Side-chain changes in a minibinder against a DUF306 domain-containing protein

A loop methionine, with lysine and arginine side chains nearby, marks the binding site on the target, a DUF306 domain-containing protein from Cytophagales. The binder is a 94-residue minibinder that faces this site mainly with its first two helices. All structures and outcomes here are computed rather than measured, with each effect judged at the interface of a predicted complex.

Target sequence: MRLSLPLLLLLGACQTTAPTTETTTSAAPATPPAELRGTRWLLHALDKQPTTPTAGKEVYLQLNTTELQAEGQAGCNRFRGNIELPATGQLRFGPLMATKMACPDLTIETGFMSALNAARTYRISRDTLRLYGEPAGLPLAELHKGQ

Starting binder sequence: QYTPEDDRQNFENVRQYYGGELRELQRKHPGDAEALRRFIEKAFREMDKFEAHLPPEELRQRYIDVLQYLLDNSRLTPEQRRFLEEVKRELAAQ

Here is the predicted structure of the unmutated complex.
Amino acid sequence: MRLSLPLLLLLGACQTTAPTTETTTSAAPATPPAELRGTRWLLHALDKQPTTPTAGKEVYLQLNTTELQAEGQAGCNRFRGNIELPATGQLRFGPLMATKMACPDLTIETGFMSALNAARTYRISRDTLRLYGEPAGLPLAELHKGQ
Amino acid sequence: QYTPEDDRQNFENVRQYYGGELRELQRKHPGDAEALRRFIEKAFREMDKFEAHLPPEELRQRYIDVLQYLLDNSRLTPEQRRFLEEVKRELAAQ
């Protein structure tokens, strides 16, 4: 007389469907987008009109890395102001204060300060920062990463 | 290009800038009297640079005007208010 013991069913192991872990998006060696904060953003265009450097002075915007502050050079005059970063792609400038040096031509300076005051959103594509109003349309300003 | 209206607007922006900065200070360090003292010292050093075109007497009046704006437009403890009022009085007595 032989007693049989019932052995439990081994479910066939799912040795399949290893998660697809290797999806290799062989990304081109693209330069990552520049950081919004800390980068020196050199003015390149206002309202799609290319700007000419003023008297060897860089016209630039730079956002502080740790404080909600902006500073820069608008032409003859330096500026500073508070900023708000409510969400990614959103940027708002508070009132901008500036020095009051007399200059032969304030066109770029006035235009740049106006664009900053109107800015509400931004996009960064590699080394290019574009500022947009609300509603978004053509860029108010286009800036390029400096050294 | 530069007009009296441009000057008035720019100084309004200066006052509002420090109002915003003080609001942020109060959020981060509520009621901290030492933080307020350092803030005022820093603000005046910055104004020395941004308003360097002004005669000393006019610059001093700009300090007083910024302090008055902060007193009128900021949430301050009694100690902080007393401190700003004292600094304003000392500047006015010079």
């Amino acid at each position: 007389m032989r007693l049989s013991l019932p052995l439990l069913l081994l479910l066939g192991a799912c040795q399949t469907t290893a998660p697809t872990t290797e999806t290799t998006t062989s990304a081109a060696p693209a330069t990552p987008p520049a950081e919004l904060r800390g980068t020196r953003w050199l003015l390149h265009a206002l309202d799609k009109q290319p700007t000419t450097p003023t008297a060897g002075k860089e016209v630039y915007l730079q956002l502080n890395t740790t404080e909600l502050q902006a500073e820069g050079q608008a032409g003859c005059n330096r500026f500073r102001g508070n900023i708000e970063l409510p969400a990614t792609g959103q940027l708002r400038f508070g009132p901008l204060m500036a020095t009051k040096m007399a200059c032969p031509d304030l066109t770029i300076e006035t235009g740049f300060m106006s664009a900053l005051n109107a800015a509400r959103t931004y996009r960064i594509s590699r080394d290019t920062l574009r500022l947009y109003g609300e509603p978004a349309g053509l860029p108010l300003a286009e800036l390029h990463k400096g050294q | 290009q530069y007009t009296p209206e441009d000057d008035r607007q720019n100084f309004e922006n200066v006052r509002q800038y420090y109002g915003g900065e003080l609001r942020e200070l109060q959020r981060k360090h509520p009621g901290d009297a030492e933080a307020l003292r350092r803030f005022i010292e820093k603000a005046f050093r910055e104004m020395d640079k941004f308003e360097a075109h002004l005669p000393p007497e006019e610059l001093r009046q700009r300090y007083i005007d910024v302090l008055q704006y902060l007193l009128d437009n900021s949430r301050l403890t009694p100690e902080q208010r007393r401190f700003l009022e004292e600094v304003k009085r000392e500047l006015a007595a010079q």

Each round makes one change to the parent sequence, meaning the best binder so far, and is compared with it.

1. What is the verdict on E51N: tighter, looser or the same binding? Looser, by prediction. Glu51, on binder helix 2, forms a salt bridge with target Lys100. Asparagine is shorter and uncharged, so the lost attraction may be the cost. The variant has no reliably modelled pose, however, and its contacts are unknown.

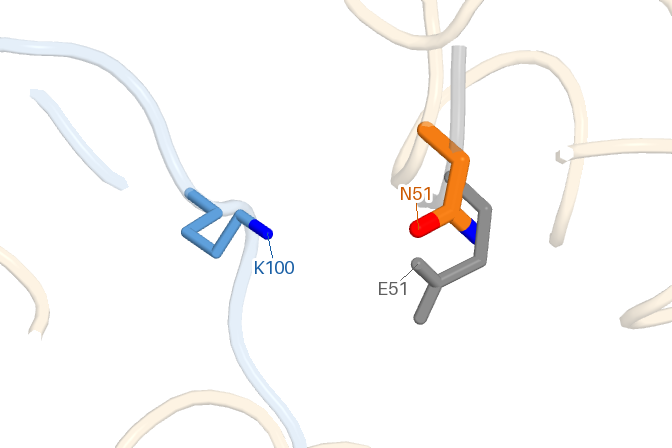
E51N is shown beside target Lys100, with the old side chain in gray, the new one in orange and the target in blue. Each close-up shows one of several predicted models, with close polar atoms joined by dashes; the text follows the consensus of the predictions, so the two can differ.

2. Is Q16I beneficial, detrimental or neutral? It is predicted to be detrimental. Gln16, on binder helix 1, rests against target Pro95. Isoleucine is hydrophobic, as a proline ring is, but it branches close to the backbone and may fit less well than flexible glutamine. The variant's placement is too uncertain to check this.

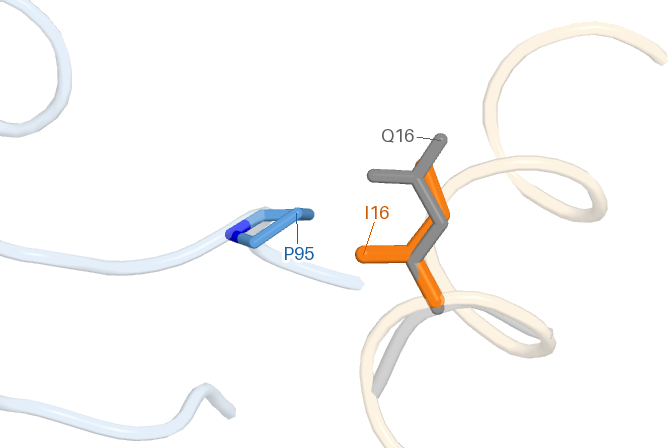
Q16I is shown with target Pro95, the variant laid onto the parent's pose.

3. Does E46Y do anything to binding at all? Yes, it weakens predicted binding. Glu46, on binder helix 2, pairs with the positive charge of target Arg80. Tyrosine puts a bulky, neutral ring in place of the carboxylate. No dependable pose emerges, so blaming the missing salt bridge is an inference.

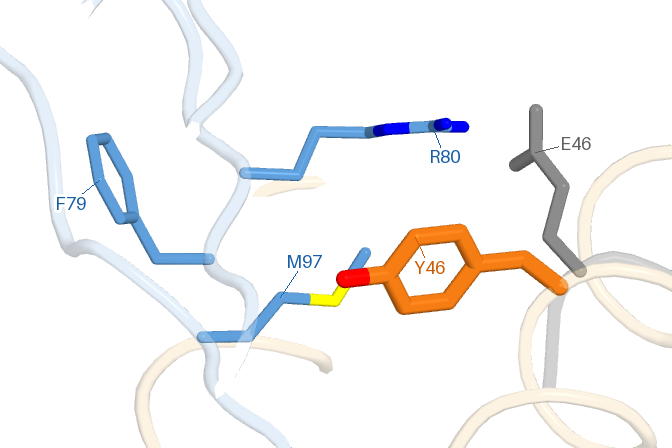
E46Y is overlaid on the parent's pose near target Phe79, Arg80 and Met97.

4. Does N10Y give tighter, looser or the same binding? Looser, in the model. Asn10, on binder helix 1, hydrogen-bonds to the backbone of target Ala98 and lies against target Lys100. A short amide suits such a close approach to the main chain, which a tyrosine ring probably cannot reproduce. Where the variant sits remains unresolved.

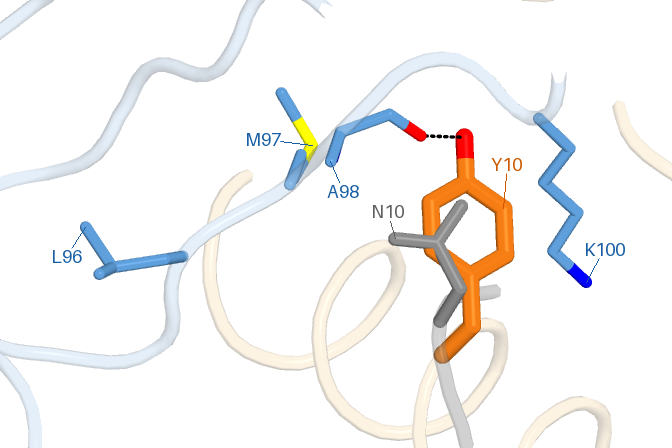
N10Y is shown with target Leu96, Met97, Ala98 and Lys100.

5. Which word fits N13G: beneficial, detrimental or neutral? Detrimental, as computed. Asn13, on binder helix 1, touches target Pro95 and Leu96 and hydrogen-bonds to the Leu96 backbone. Glycine has no side chain for either job and also tends to destabilize helices. Either effect could contribute, but there is no trustworthy pose to inspect.

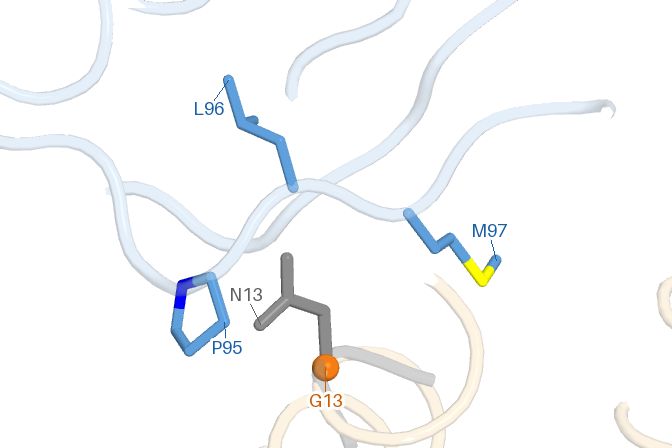
N13G is overlaid on the parent's pose beside target Pro95, Leu96 and Met97.

6. Does E21N affect binding at all? Yes, it greatly strengthens predicted binding, and the variant becomes the parent sequence. Glu21, on binder helix 1, hydrogen-bonds to target Gln69 and Asn82. Asn21 keeps those partners while giving up the packing against Gln69, so the contacts alone do not explain so large a gain. One possibility is that a neutral amide costs less than a carboxylate to draw out of water against these uncharged residues.

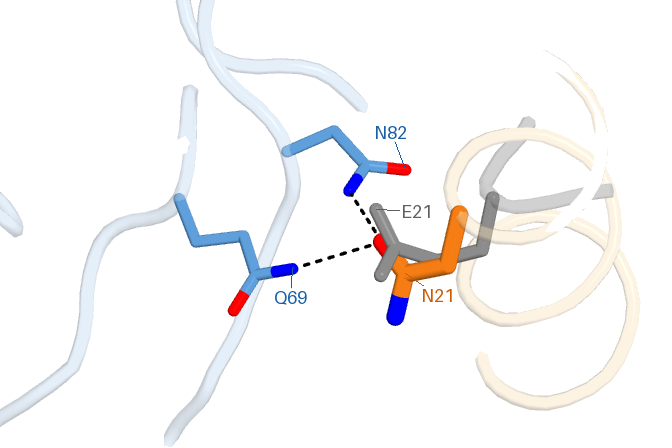
E21N is shown with target Gln69 and Asn82.

7. Is binding tighter, looser or the same with Y17M? It is predicted to be far looser. Tyr17, on binder helix 1, lies across target Arg80, Gly81, Asn82 and Met97 and hydrogen-bonds to target Gln69. A flat ring is well suited to covering a strand where glycine leaves room. Methionine has neither ring nor hydroxyl, which plausibly explains the loss, though the variant cannot be placed with confidence.

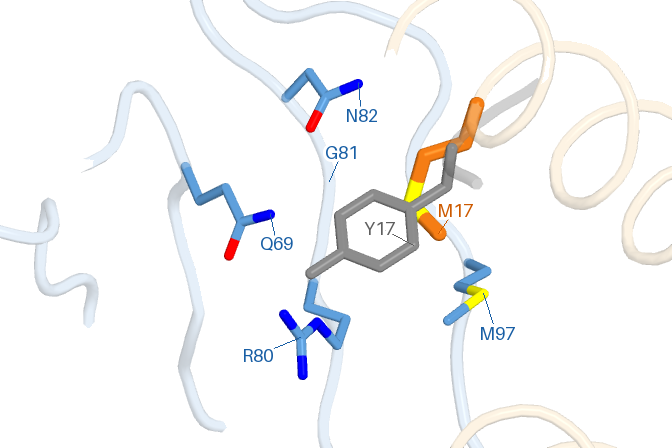
Y17M is shown with target Gln69, Arg80, Gly81, Asn82 and Met97.

8. Does K49E count as beneficial, detrimental or neutral? Beneficial, by prediction, and it joins E21N in the parent sequence. Lys49, on binder helix 2, only grazes target Thr99, whereas Glu49 forms a salt bridge with target Arg78. Reversing the charge appears to suit this arginine-bearing strand. Meanwhile binder Glu51 loses its bridge to target Lys100, so that pairing seems dispensable here, despite round 1.

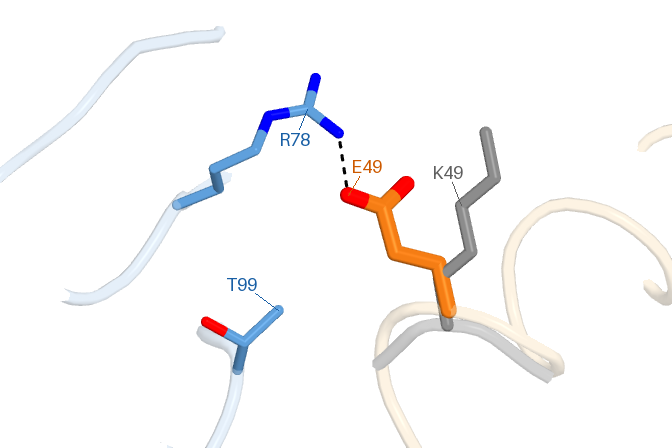
K49E is shown with target Arg78 and Thr99.

9. Does F50W make any difference to binding? Yes, it weakens modelled binding. Phe50, on binder helix 2, nestles against target Arg78, Phe79, Arg80, Met97, Ala98 and Thr99. Tryptophan touches the same residues, and the bridge from binder Glu51 to target Lys100 returns. These contacts do not account for the decline, although the larger ring may fit the same space less comfortably.

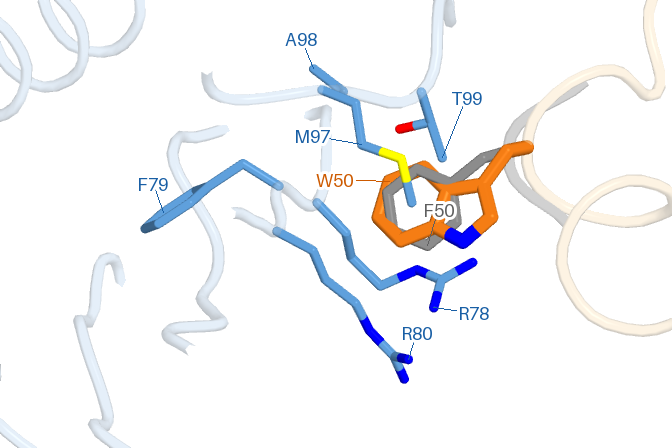
F50W is shown with target Arg78, Phe79, Arg80, Met97, Ala98 and Thr99.

10. What is the verdict on E24D: tighter, looser or the same? Predicted binding is about the same, and the parent sequence stays. Glu24, on binder helix 1, has no consistent partner on the target. Asp24 sits near the like charge of target Glu67, and binder Asp7 loses its salt bridge to target Lys100. Both sound unfavorable, but surrounding water may soften such charge effects.

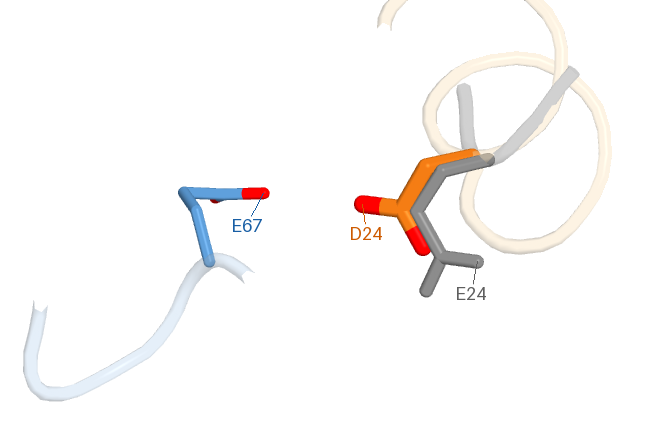
E24D is shown with target Glu67.

11. Is N21Q beneficial, detrimental or neutral? It is computed to be beneficial and is carried forward with K49E. Binder Asn21 hydrogen-bonds to target Gln69 and Asn82. Gln21 keeps Asn82 and trades Gln69 for the backbone of target Leu68. Binder Tyr17 also gains packing against Gln69 and a backbone hydrogen bond with Asn82. Glutamine has the reach of the original glutamate, which suggests that charge, more than length, is glutamate's drawback here.

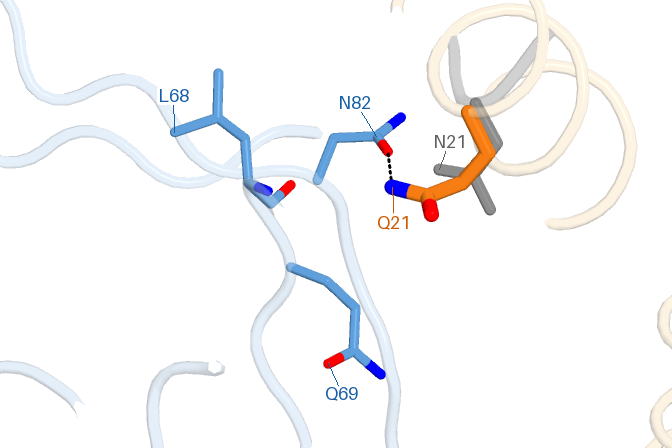
N21Q is shown with target Leu68, Gln69 and Asn82.

12. Does N13Q do anything to binding? Yes, it sharply weakens predicted binding. In this parent sequence, binder Asn13 touches target Pro95, Leu96 and Met97 and bonds to the Leu96 backbone. Gln13 retains only the Pro95 contact, and binder Asn10 loses its bond to the backbone of target Ala98. The extra methylene that helps at position 21 probably pushes the amide out of register here.

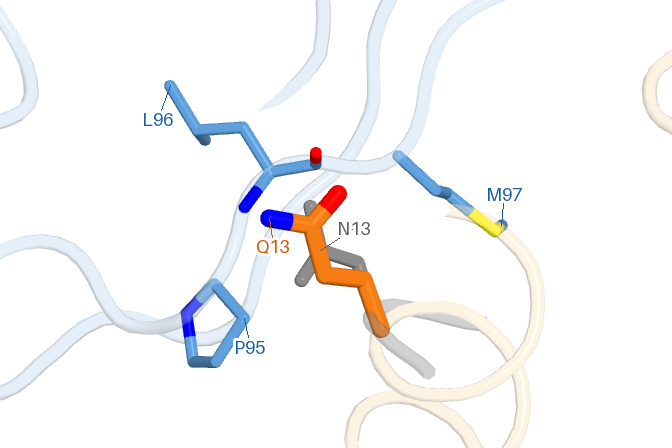
N13Q is shown with target Pro95, Leu96 and Met97.

13. Does N13W leave binding tighter, looser or the same? Far looser, in the model. Binder Trp13 still meets target Pro95 and Met97, but loses both the packing and the backbone hydrogen bond that asparagine makes with Leu96. The indole is probably too bulky to settle closely against this loop.

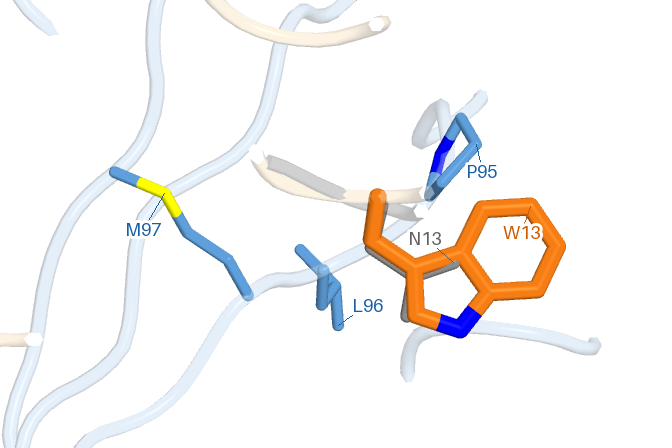
N13W is shown with target Pro95, Leu96 and Met97.

14. Which word fits Y2M: beneficial, detrimental or neutral? Roughly neutral, by prediction, so the change is not kept. Tyr2, in the binder's opening loop, hydrogen-bonds to target Asn77 and Glu109 and leans on target Lys100. Methionine preserves only the Lys100 contact. The hydrogen bonds may add little because water can satisfy the same groups.

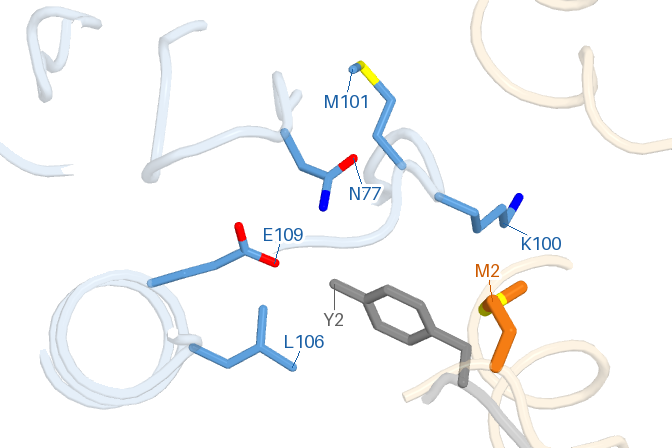
Y2M is shown with target Asn77, Lys100, Met101, Leu106 and Glu109.

15. Does N13V affect binding at all? Yes, it weakens computed binding. Binder Val13 preserves asparagine's packing against target Pro95, Leu96 and Met97, but its side chain cannot bond to the Leu96 backbone. Binder Asn10 also loses its bond to target Ala98, while binder Gln21 gains contact with target Gln69. A size close to asparagine's may explain why valine suffers less than glutamine or tryptophan, yet packing alone appears insufficient.

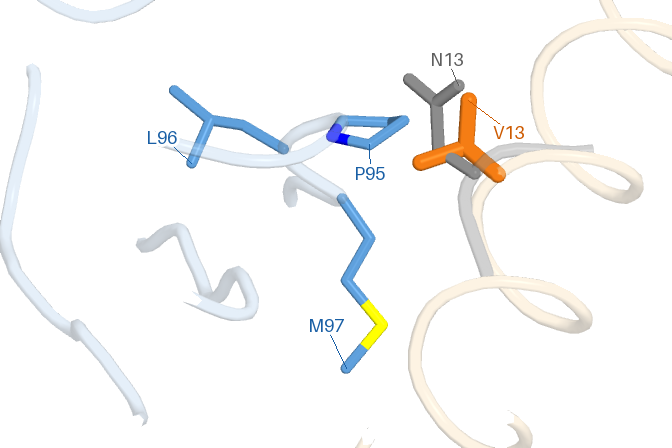
N13V is shown with target Pro95, Leu96 and Met97.

The best design overall comes from round 11. It carries E21Q+K49E relative to the start, ranks far above it and has a confidently predicted interface.

Final binder sequence: QYTPEDDRQNFENVRQYYGGQLRELQRKHPGDAEALRRFIEKAFREMDEFEAHLPPEELRQRYIDVLQYLLDNSRLTPEQRRFLEEVKRELAAQ

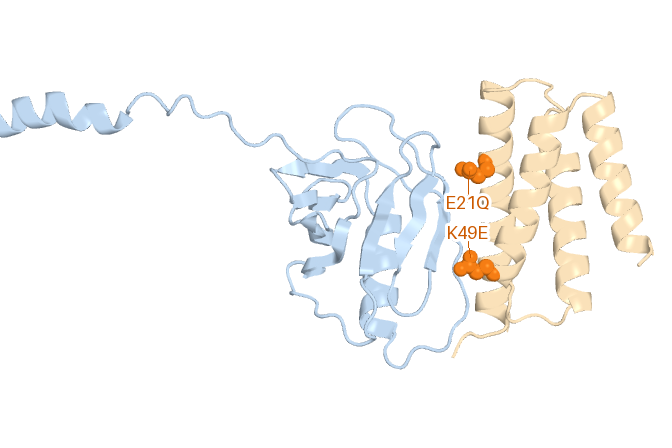
The whole final complex is shown with the target in pale blue, the binder in pale orange and the side chains of E21Q+K49E as orange spheres.

For this target, the predictions favor a binder that sets aromatic rings beside target Met97 and Arg80, with tyrosine at binder position 17 and phenylalanine at 50. Along the target loop from Pro95 to Ala98, they favor binder Asn10 and Asn13, whose short amides bond to the backbone, together with Gln16 against the proline. Binder position 21 does best with a neutral amide, glutamine ahead of asparagine, and glutamates at binder positions 46 and 49 complement target Arg80 and Arg78.

The predictions argue against enlarging either asparagine or removing the amide at 13, and against isoleucine at 16, methionine at 17, glutamate at 21, tyrosine at 46 and tryptophan at 50. They also prefer glutamate to asparagine at 51, although that comparison comes only from the starting design. Binder positions 2 and 24 look more tolerant, at least of the changes tried.